# A minibinder for a Spirochaetota COQ10 START domain protein

The binder covers the edge of a target β-sheet, a neighbouring helix and nearby loops, a surface that mixes aromatic and charged side chains. The target is a coenzyme Q-binding protein COQ10 START domain-containing protein from Spirochaetota, and the binder has 68 residues. All structures and binding effects here are computed, not measured.

Target: MKYLFFILLLPIISCKATYQNNILINTSVENLFAAVSDYEKFPMYVPEFHQEVKIISTNRAGKDVQFYNMFFWGKFKIESTYLVSEFKKNEYIRLENLSQYGITEFKFEKIDANMSKYILINHVKAPSFIRKNLFKSYDKELIALKAYCESNFK

Starting binder: QSEDELEDAFDILEDYLEEYAAISDTEAYLVLHEDGSFTIYFKDDDDDAPLPPEVEQALQILRQAMQQ

The predicted pose of the binder on its target:
């Protein structure tokens, strides 16, 4: 009885949801794009959630790059491989998670020569209490990226 | 219910890993691998070490939830 009840609820519990948020960053769109597309540096500026990122594909830039990512959240660690499925220089990057369901979109809008809008979109499938914590971590990643770019680029 | 049970399972595992790490002066993590499997990693110990029954039950709950 209890076991059958859990089986019937699993698809309902793990629902797809979309995070979307944006932040204004006092840097050029070229510098912002360069920071976000330098995947192996994510642990350097977002060390709170990224332990390791390693490019594993032969190509190191552009479409079809694949990289390993170890994400952590407290005592919980998640290993994934991502594929860069779309890449438009200074405009857009799309990542597909090859290990679990997940799609990440980075959008870049030039406001002026020294100000950009960064838009983060994450499509996830997880229970609601996990999604709540993931969405909080995504907000912190936006703030961390802003701080990194404004401190290191002009 | 099932979400509450999943949340309770995560809490049991997190509490165990924190207590283990403090008592043993080491690091311990719950890892979700690329193939969807869960393991408990102990930095200085064998990953196959016996677990308390309630921790084992919590881990089984998570494993079932990750099956599609």
């Amino acid at each position: 009885m209890k076991y059958l009840f859990f089986i019937l609820l699993l698809p309902i519990i793990s629902c797809k949801a979309t995070y979307q948020n944006n932040i204004l960053i006092n840097t050029s769109v070229e510098n912002l794009f360069a920071a976000v597309s330098d995947y192996e540096k994510f642990p350097m500026y977002v060390p709170e959630f990224h332990q390791e990122v390693k490019i594993i594909s032969t190509n190191r830039a552009g479409k079809d790059v694949q990289f390993y990512n170890m994400f952590f959240w407290g005592k919980f660690k998640i290993e994934s491989t991502y594929l860069v499925s779309e890449f438009k220089k200074n405009e857009y990057i799309r990542l597909e998670n090859l290990s679990q369901y997940g799609i990440t979109e980075f959008k870049f809008e030039k406001i002026d020569a020294n100000m950009s809008k960064y838009i983060l979109i994450n499509h996830v499938k997880a229970p609601s209490f996990i999604r709540k914590n993931l969405f909080k971590s995504y907000d912190k990643e936006l703030i961390a990226l802003k701080a990194y770019c404004e401190s290191n680029f002009k | 219910q099932s979400e509450d049970e999943l949340e309770d399972a995560f809490d049991i595992l997190e509490d165990y890993l924190e207590e283990y790490a403090a008592i043993s002066d080491t690091e311990a993590y719950l890892v979700l691998h690329e193939d969807g499997s869960f393991t408990i990693y102990f930095k200085d110990d064998d990953d196959d070490a016996p677990l308390p029954p309630e921790v084992e039950q919590a881990l089984q709950i998570l494993r079932q939830a990750m099956q599609q």

The binder's first strand pairs with the target backbone from Lys75 to Glu79, while its first helix lies against target Lys75, Phe76 and Pro127 to Ile130. Each step makes one binder substitution in the current lead, the best design so far.

## Step 1: p.Glu7Gln

Problem: Categorise p.Glu7Gln by prediction: affinity-enhancing, affinity-reducing or affinity-neutral.

Solution: Affinity-neutral, so the lead stays. In the first helix, glutamine rests against target Phe129 just as the similarly sized glutamate does, suggesting that the charge is dispensable.

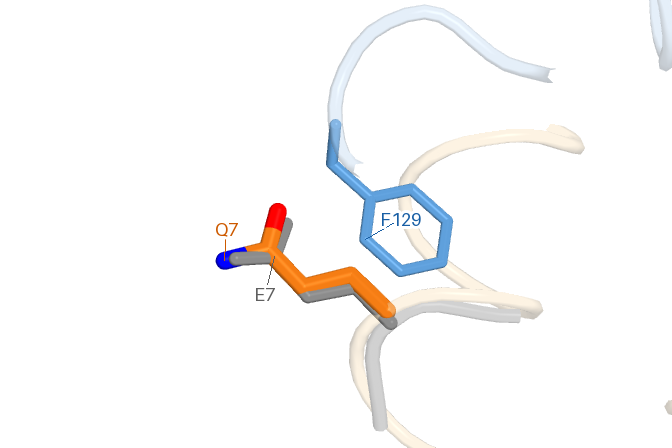
Binder p.Glu7Gln beside target Phe129, with the old side chain gray, the new one orange and target residues blue. Here and below, any dashes link polar atoms that lie close in one sampled model; the text follows the consensus of the predictions, so the two can differ.

## Step 2: p.Asp25Asn

Problem: Does p.Asp25Asn improve complementarity with the target?

Solution: No, predicted binding is essentially unchanged, and the substitution is dropped. Neither side chain makes a lasting target contact from this loop.

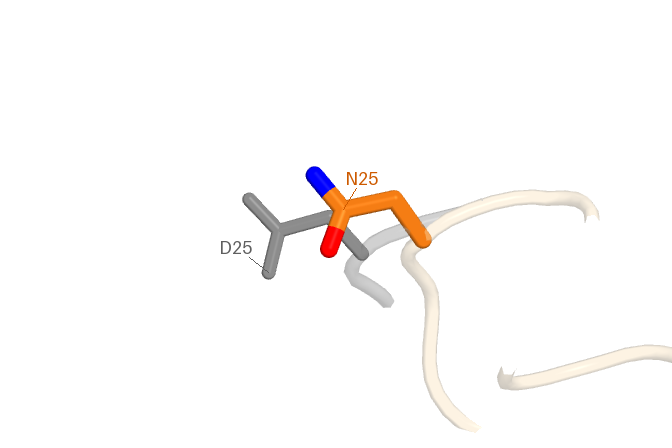
Binder p.Asp25Asn, with no target residue near enough to draw.

## Step 3: p.Glu7Leu

Problem: Would you expect p.Glu7Leu to loosen the binder's hold?

Solution: Yes, the modelled hold loosens. Leucine still meets target Phe129, but the binder shifts, losing the packing of its Glu3 against target Ser128 and its Leu6 against target Pro127. Since glutamine is tolerated, this position may prefer a flexible, polar side chain.

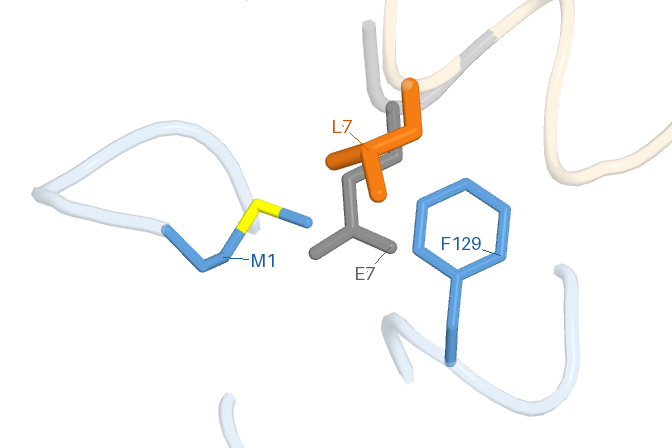
Binder p.Glu7Leu with target Met1 and Phe129.

## Step 4: p.Leu30Ala

Problem: Is p.Leu30Ala predicted to enhance affinity, reduce it or neither?

Solution: It enhances predicted affinity and becomes the current lead. Alanine keeps the strand's backbone hydrogen bonds to target Lys75 and Lys77 and still touches Phe76. Binder Leu13 now reaches Phe76 too, though binder His33 loses a backbone hydrogen bond to target Gln100. The smaller side chain plausibly lets the helix settle around the ring.

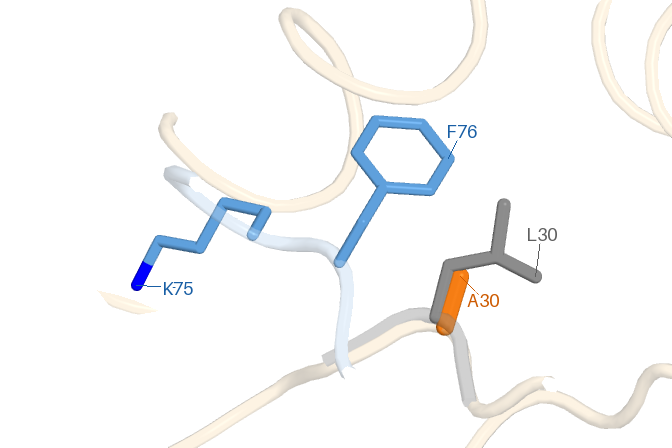
Binder p.Leu30Ala with target Lys75 and Phe76.

## Step 5: p.Ser2Thr

Problem: Does p.Ser2Thr improve the fit at the interface?

Solution: No, computed binding stays about level, and Ser2 remains. At the start of the first helix, serine grazes target Ile12 and threonine grazes Ile13, both probably too lightly to matter.

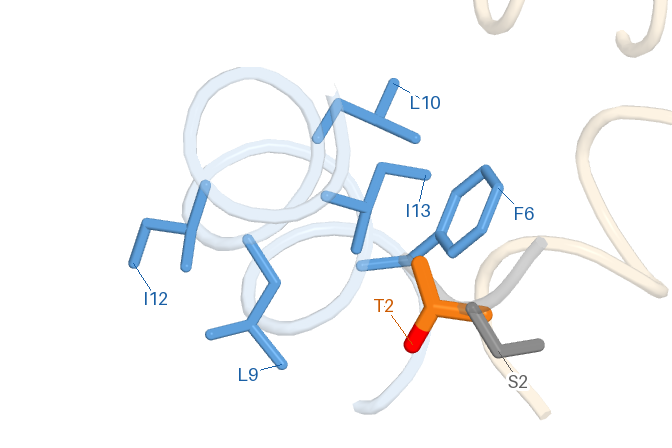
Binder p.Ser2Thr with target Phe6, Leu9, Leu10, Ile12 and Ile13.

## Step 6: p.Leu32Ile

Problem: Would you expect p.Leu32Ile to weaken the binder's grip?

Solution: Yes, the predicted grip weakens. Isoleucine keeps the strand's backbone bonds to target Lys77 and Glu79 and its packing against Ile78, but loses Gln100. Branching nearer the backbone may cost it leucine's reach. A new hydrogen bond from binder Glu14 to the target's Lys75 backbone does not compensate.

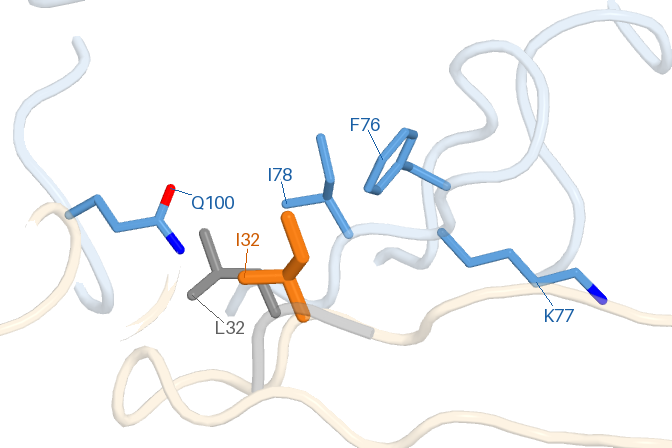
Binder p.Leu32Ile with target Phe76, Lys77, Ile78 and Gln100.

## Step 7: p.Glu3Arg

Problem: Categorise the predicted effect of p.Glu3Arg on affinity.

Solution: Affinity-reducing. From the first helix, glutamate lies against target Ile12, Pro127 and Ser128, hydrogen-bonding to both the backbone and side chain of Ser128. Arginine only brushes Ile13, Ser128 and Phe129. The site seems to need a hydrogen-bond acceptor, and arginine's side chain is a donor.

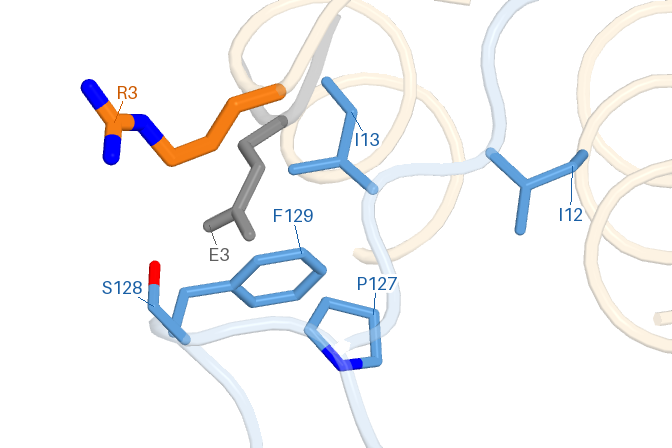
Binder p.Glu3Arg with target Ile12, Ile13, Pro127, Ser128 and Phe129.

## Step 8: p.Gln64Ile

Problem: Does p.Gln64Ile make the surfaces more complementary?

Solution: No, modelled binding is much the same, so the lead stands. In the second helix, glutamine skims target Leu9, while isoleucine finds no consistent partner. Binder Glu3 also loses its bond to the target's Ser128 side chain, at no evident cost.

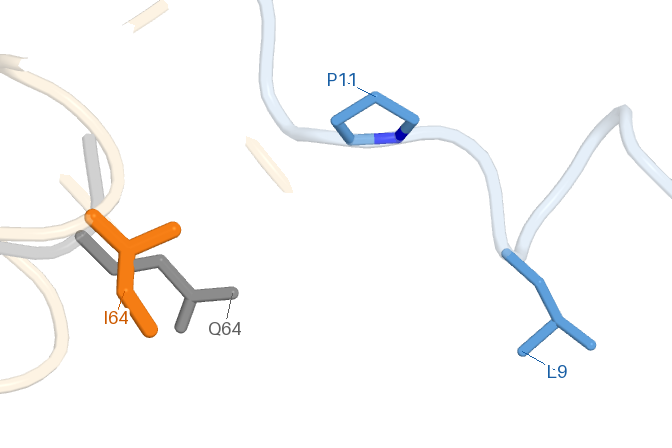
Binder p.Gln64Ile with target Leu9 and Pro11.

## Step 9: p.Leu6Tyr

Problem: Would you expect p.Leu6Tyr to loosen the hold on the target?

Solution: Yes, it is predicted to loosen. Leucine in the first helix nestles among target Ile12, Pro127 and Phe129, whereas tyrosine meets only Ile13. The long, rigid ring probably fits this hydrophobic patch poorly.

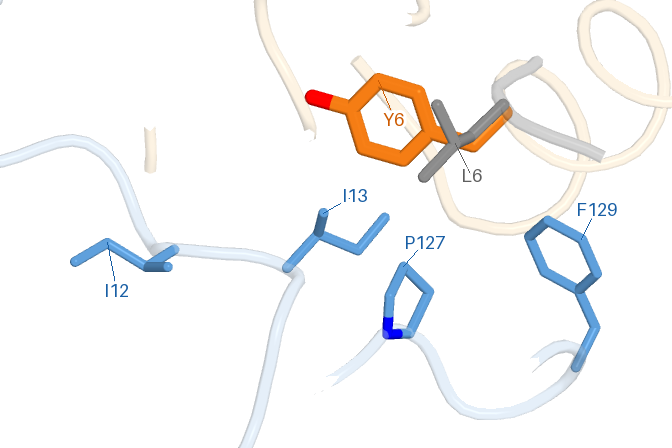
Binder p.Leu6Tyr with target Ile12, Ile13, Pro127 and Phe129.

## Step 10: p.Tyr29Glu

Problem: Is p.Tyr29Glu affinity-enhancing, affinity-reducing or affinity-neutral?

Solution: It sharply reduces predicted affinity. Tyrosine on the first strand lies against target Lys75 and Lys77; with glutamate, no reliable bound arrangement emerges. Although its charge complements lysine, glutamate lacks the broad ring that likely supports the lysines' hydrocarbon stems.

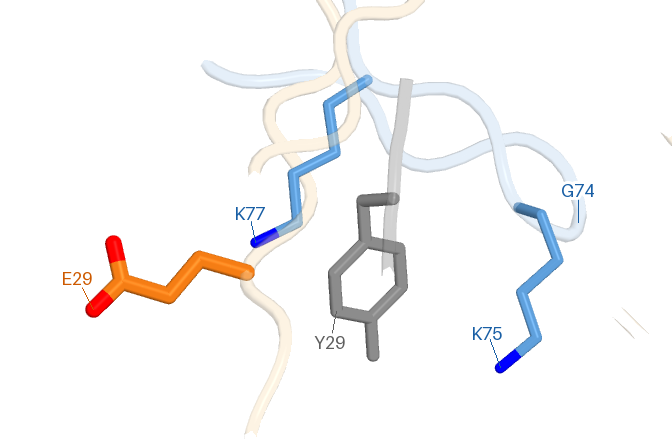
Binder p.Tyr29Glu overlaid on the current lead's pose, with target Gly74, Lys75 and Lys77.

## Step 11: p.Ala30Thr

Problem: Does p.Ala30Thr improve complementarity at the interface?

Solution: No, predicted binding is far worse. Alanine sits against target Phe76 within the strand pairing, but the threonine variant cannot be placed with confidence. Threonine generally suits strands, yet alanine outperforms both it and leucine, suggesting that space here is tight.

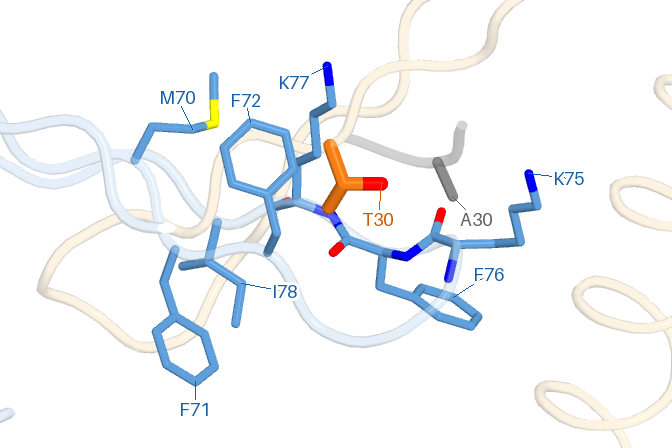
Binder p.Ala30Thr overlaid on the current lead's pose, with target Met70, Phe71, Phe72 and Lys75 to Ile78.

## Step 12: p.Leu17Phe

Problem: Would you expect p.Leu17Phe to slacken the binder's hold?

Solution: Yes, the computed hold slackens greatly. Leucine in the first helix leans on target Lys75, while phenylalanine leaves the binding mode uncertain. The ring may crowd the interface or the binder's own core.

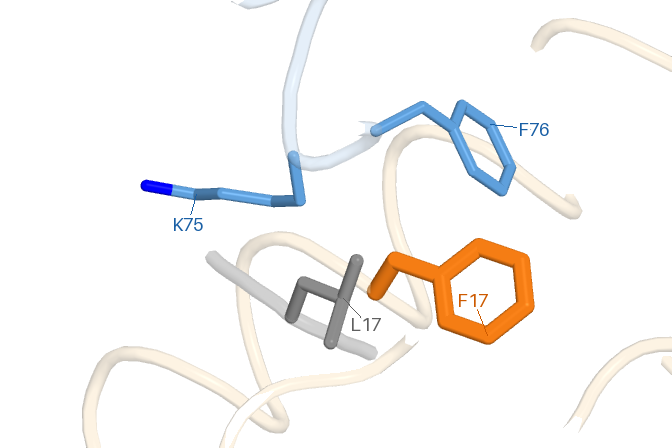
Binder p.Leu17Phe with target Lys75 and Phe76.

## Step 13: p.Glu3Tyr

Problem: Categorise p.Glu3Tyr by its expected effect on affinity.

Solution: Affinity-reducing. Tyrosine lies against target Phe129 but gives up glutamate's packing with Ile12, Pro127 and Ser128 and its hydrogen bonds. As with arginine, a bulkier side chain apparently cannot replace the carboxylate.

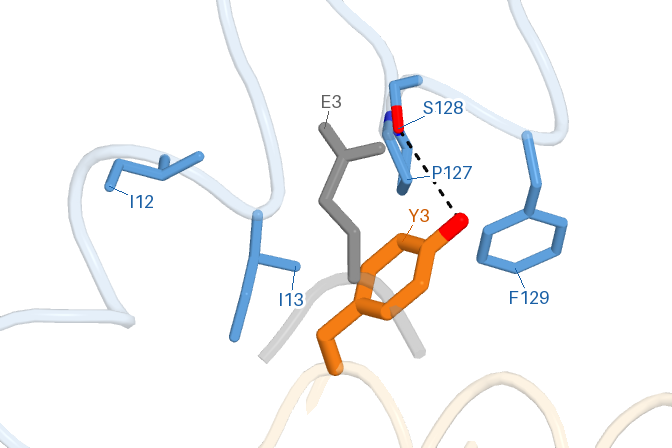
Binder p.Glu3Tyr with target Ile12, Ile13, Pro127, Ser128 and Phe129.

## Step 14: p.Leu13Lys

Problem: Does p.Leu13Lys give a better match to the target?

Solution: No, predicted binding worsens severely. Leucine reaches from the first helix to target Phe76, and the lysine variant yields no dependable complex. Burying a charge in this hydrophobic cluster is probably costly.

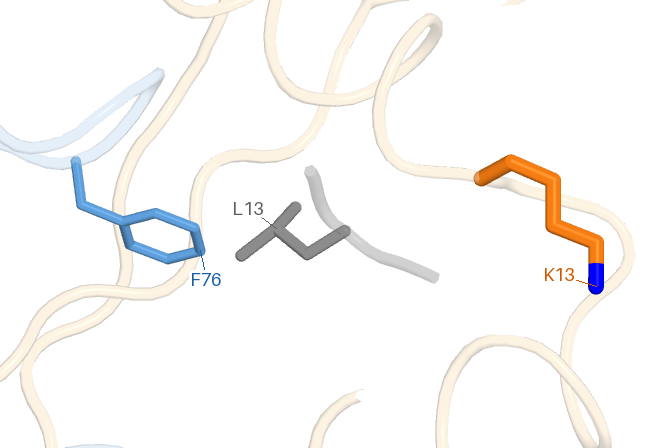
Binder p.Leu13Lys overlaid on the current lead's pose, with target Phe76.

## Step 15: p.Tyr29Gln

Problem: Would you expect p.Tyr29Gln to loosen the binder's grip?

Solution: Yes, the modelled grip is far looser. Replacing the ring against target Lys75 and Lys77 again leaves the docking uncertain. Because glutamine is neutral, the missing ring explains both results at this position better than charge does.

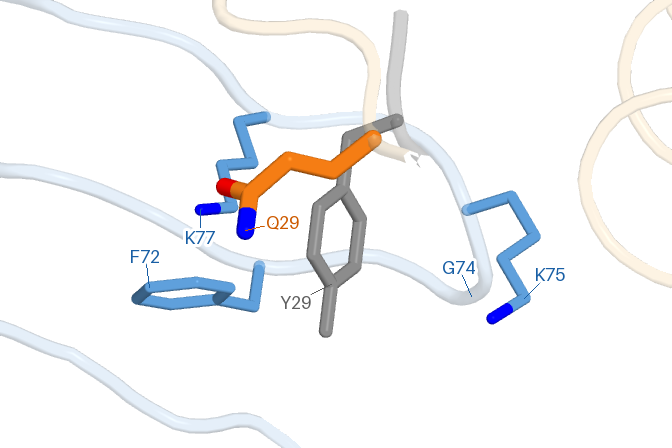
Binder p.Tyr29Gln overlaid on the current lead's pose, with target Phe72, Gly74, Lys75 and Lys77.

## Step 16: p.Glu14Arg

Problem: Is p.Glu14Arg expected to enhance affinity, reduce it or neither?

Solution: It enhances predicted affinity and becomes the current lead. Arginine in the first helix touches target Lys75 and Phe76, as glutamate does. Binder Tyr29 gains contact with target Phe72, while binder Val31 leaves target Glu79. Binder Glu34 gains packing against target Tyr68 and a backbone hydrogen bond to Ser99, but loses its bonds to the Thr81 backbone and Ser99 side chain. Arginine may pair favourably with the Phe76 ring, but the contacts do not clearly explain the gain.

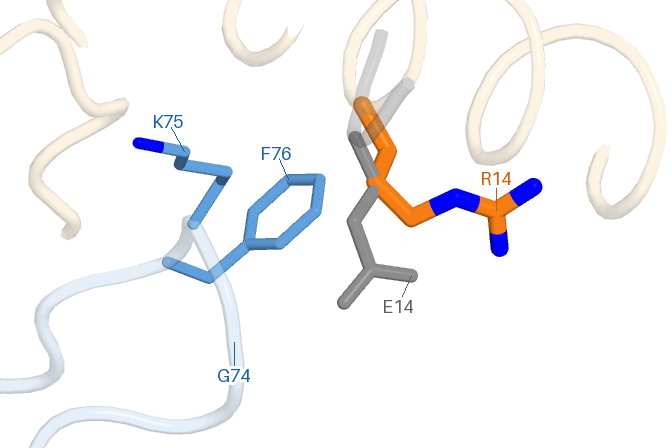
Binder p.Glu14Arg with target Gly74, Lys75 and Phe76.

## The resulting design

The best design carries p.Leu30Ala and p.Glu14Arg. Its interface is confidently modelled, and its predicted binding is far better than the starting binder's.

Final binder: QSEDELEDAFDILRDYLEEYAAISDTEAYAVLHEDGSFTIYFKDDDDDAPLPPEVEQALQILRQAMQQ

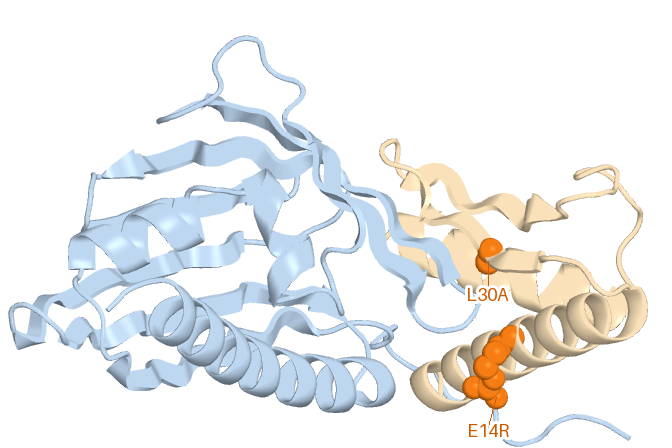
The final complex, with the target pale blue, the binder pale orange and side chains that differ from the start as orange spheres.

## What this target wants

The predictions favour a binder strand paired with target Lys75 to Glu79. It works best with an aromatic ring at position 29 against the lysines, a small alanine at 30, and leucine at 32 reaching target Ile78 and Gln100.

Binder Phe10, Leu13, Ala30 and Phe38 form a hydrophobic cluster around target Phe76, with arginine preferred to glutamate at nearby position 14. Phe10 and Phe38 are untested, as is Glu34, which hydrogen-bonds to target Thr81 and Ser99. Along the first helix, the models favour glutamate at 3 for target Ser128, leucine at 6 and 17, and a polar residue at 7.

They disfavour losing the ring at 29, enlarging 30, putting lysine at 13, and placing aromatics at 3, 6 or 17. The substitutions tried at peripheral positions 2, 25 and 64 make little predicted difference.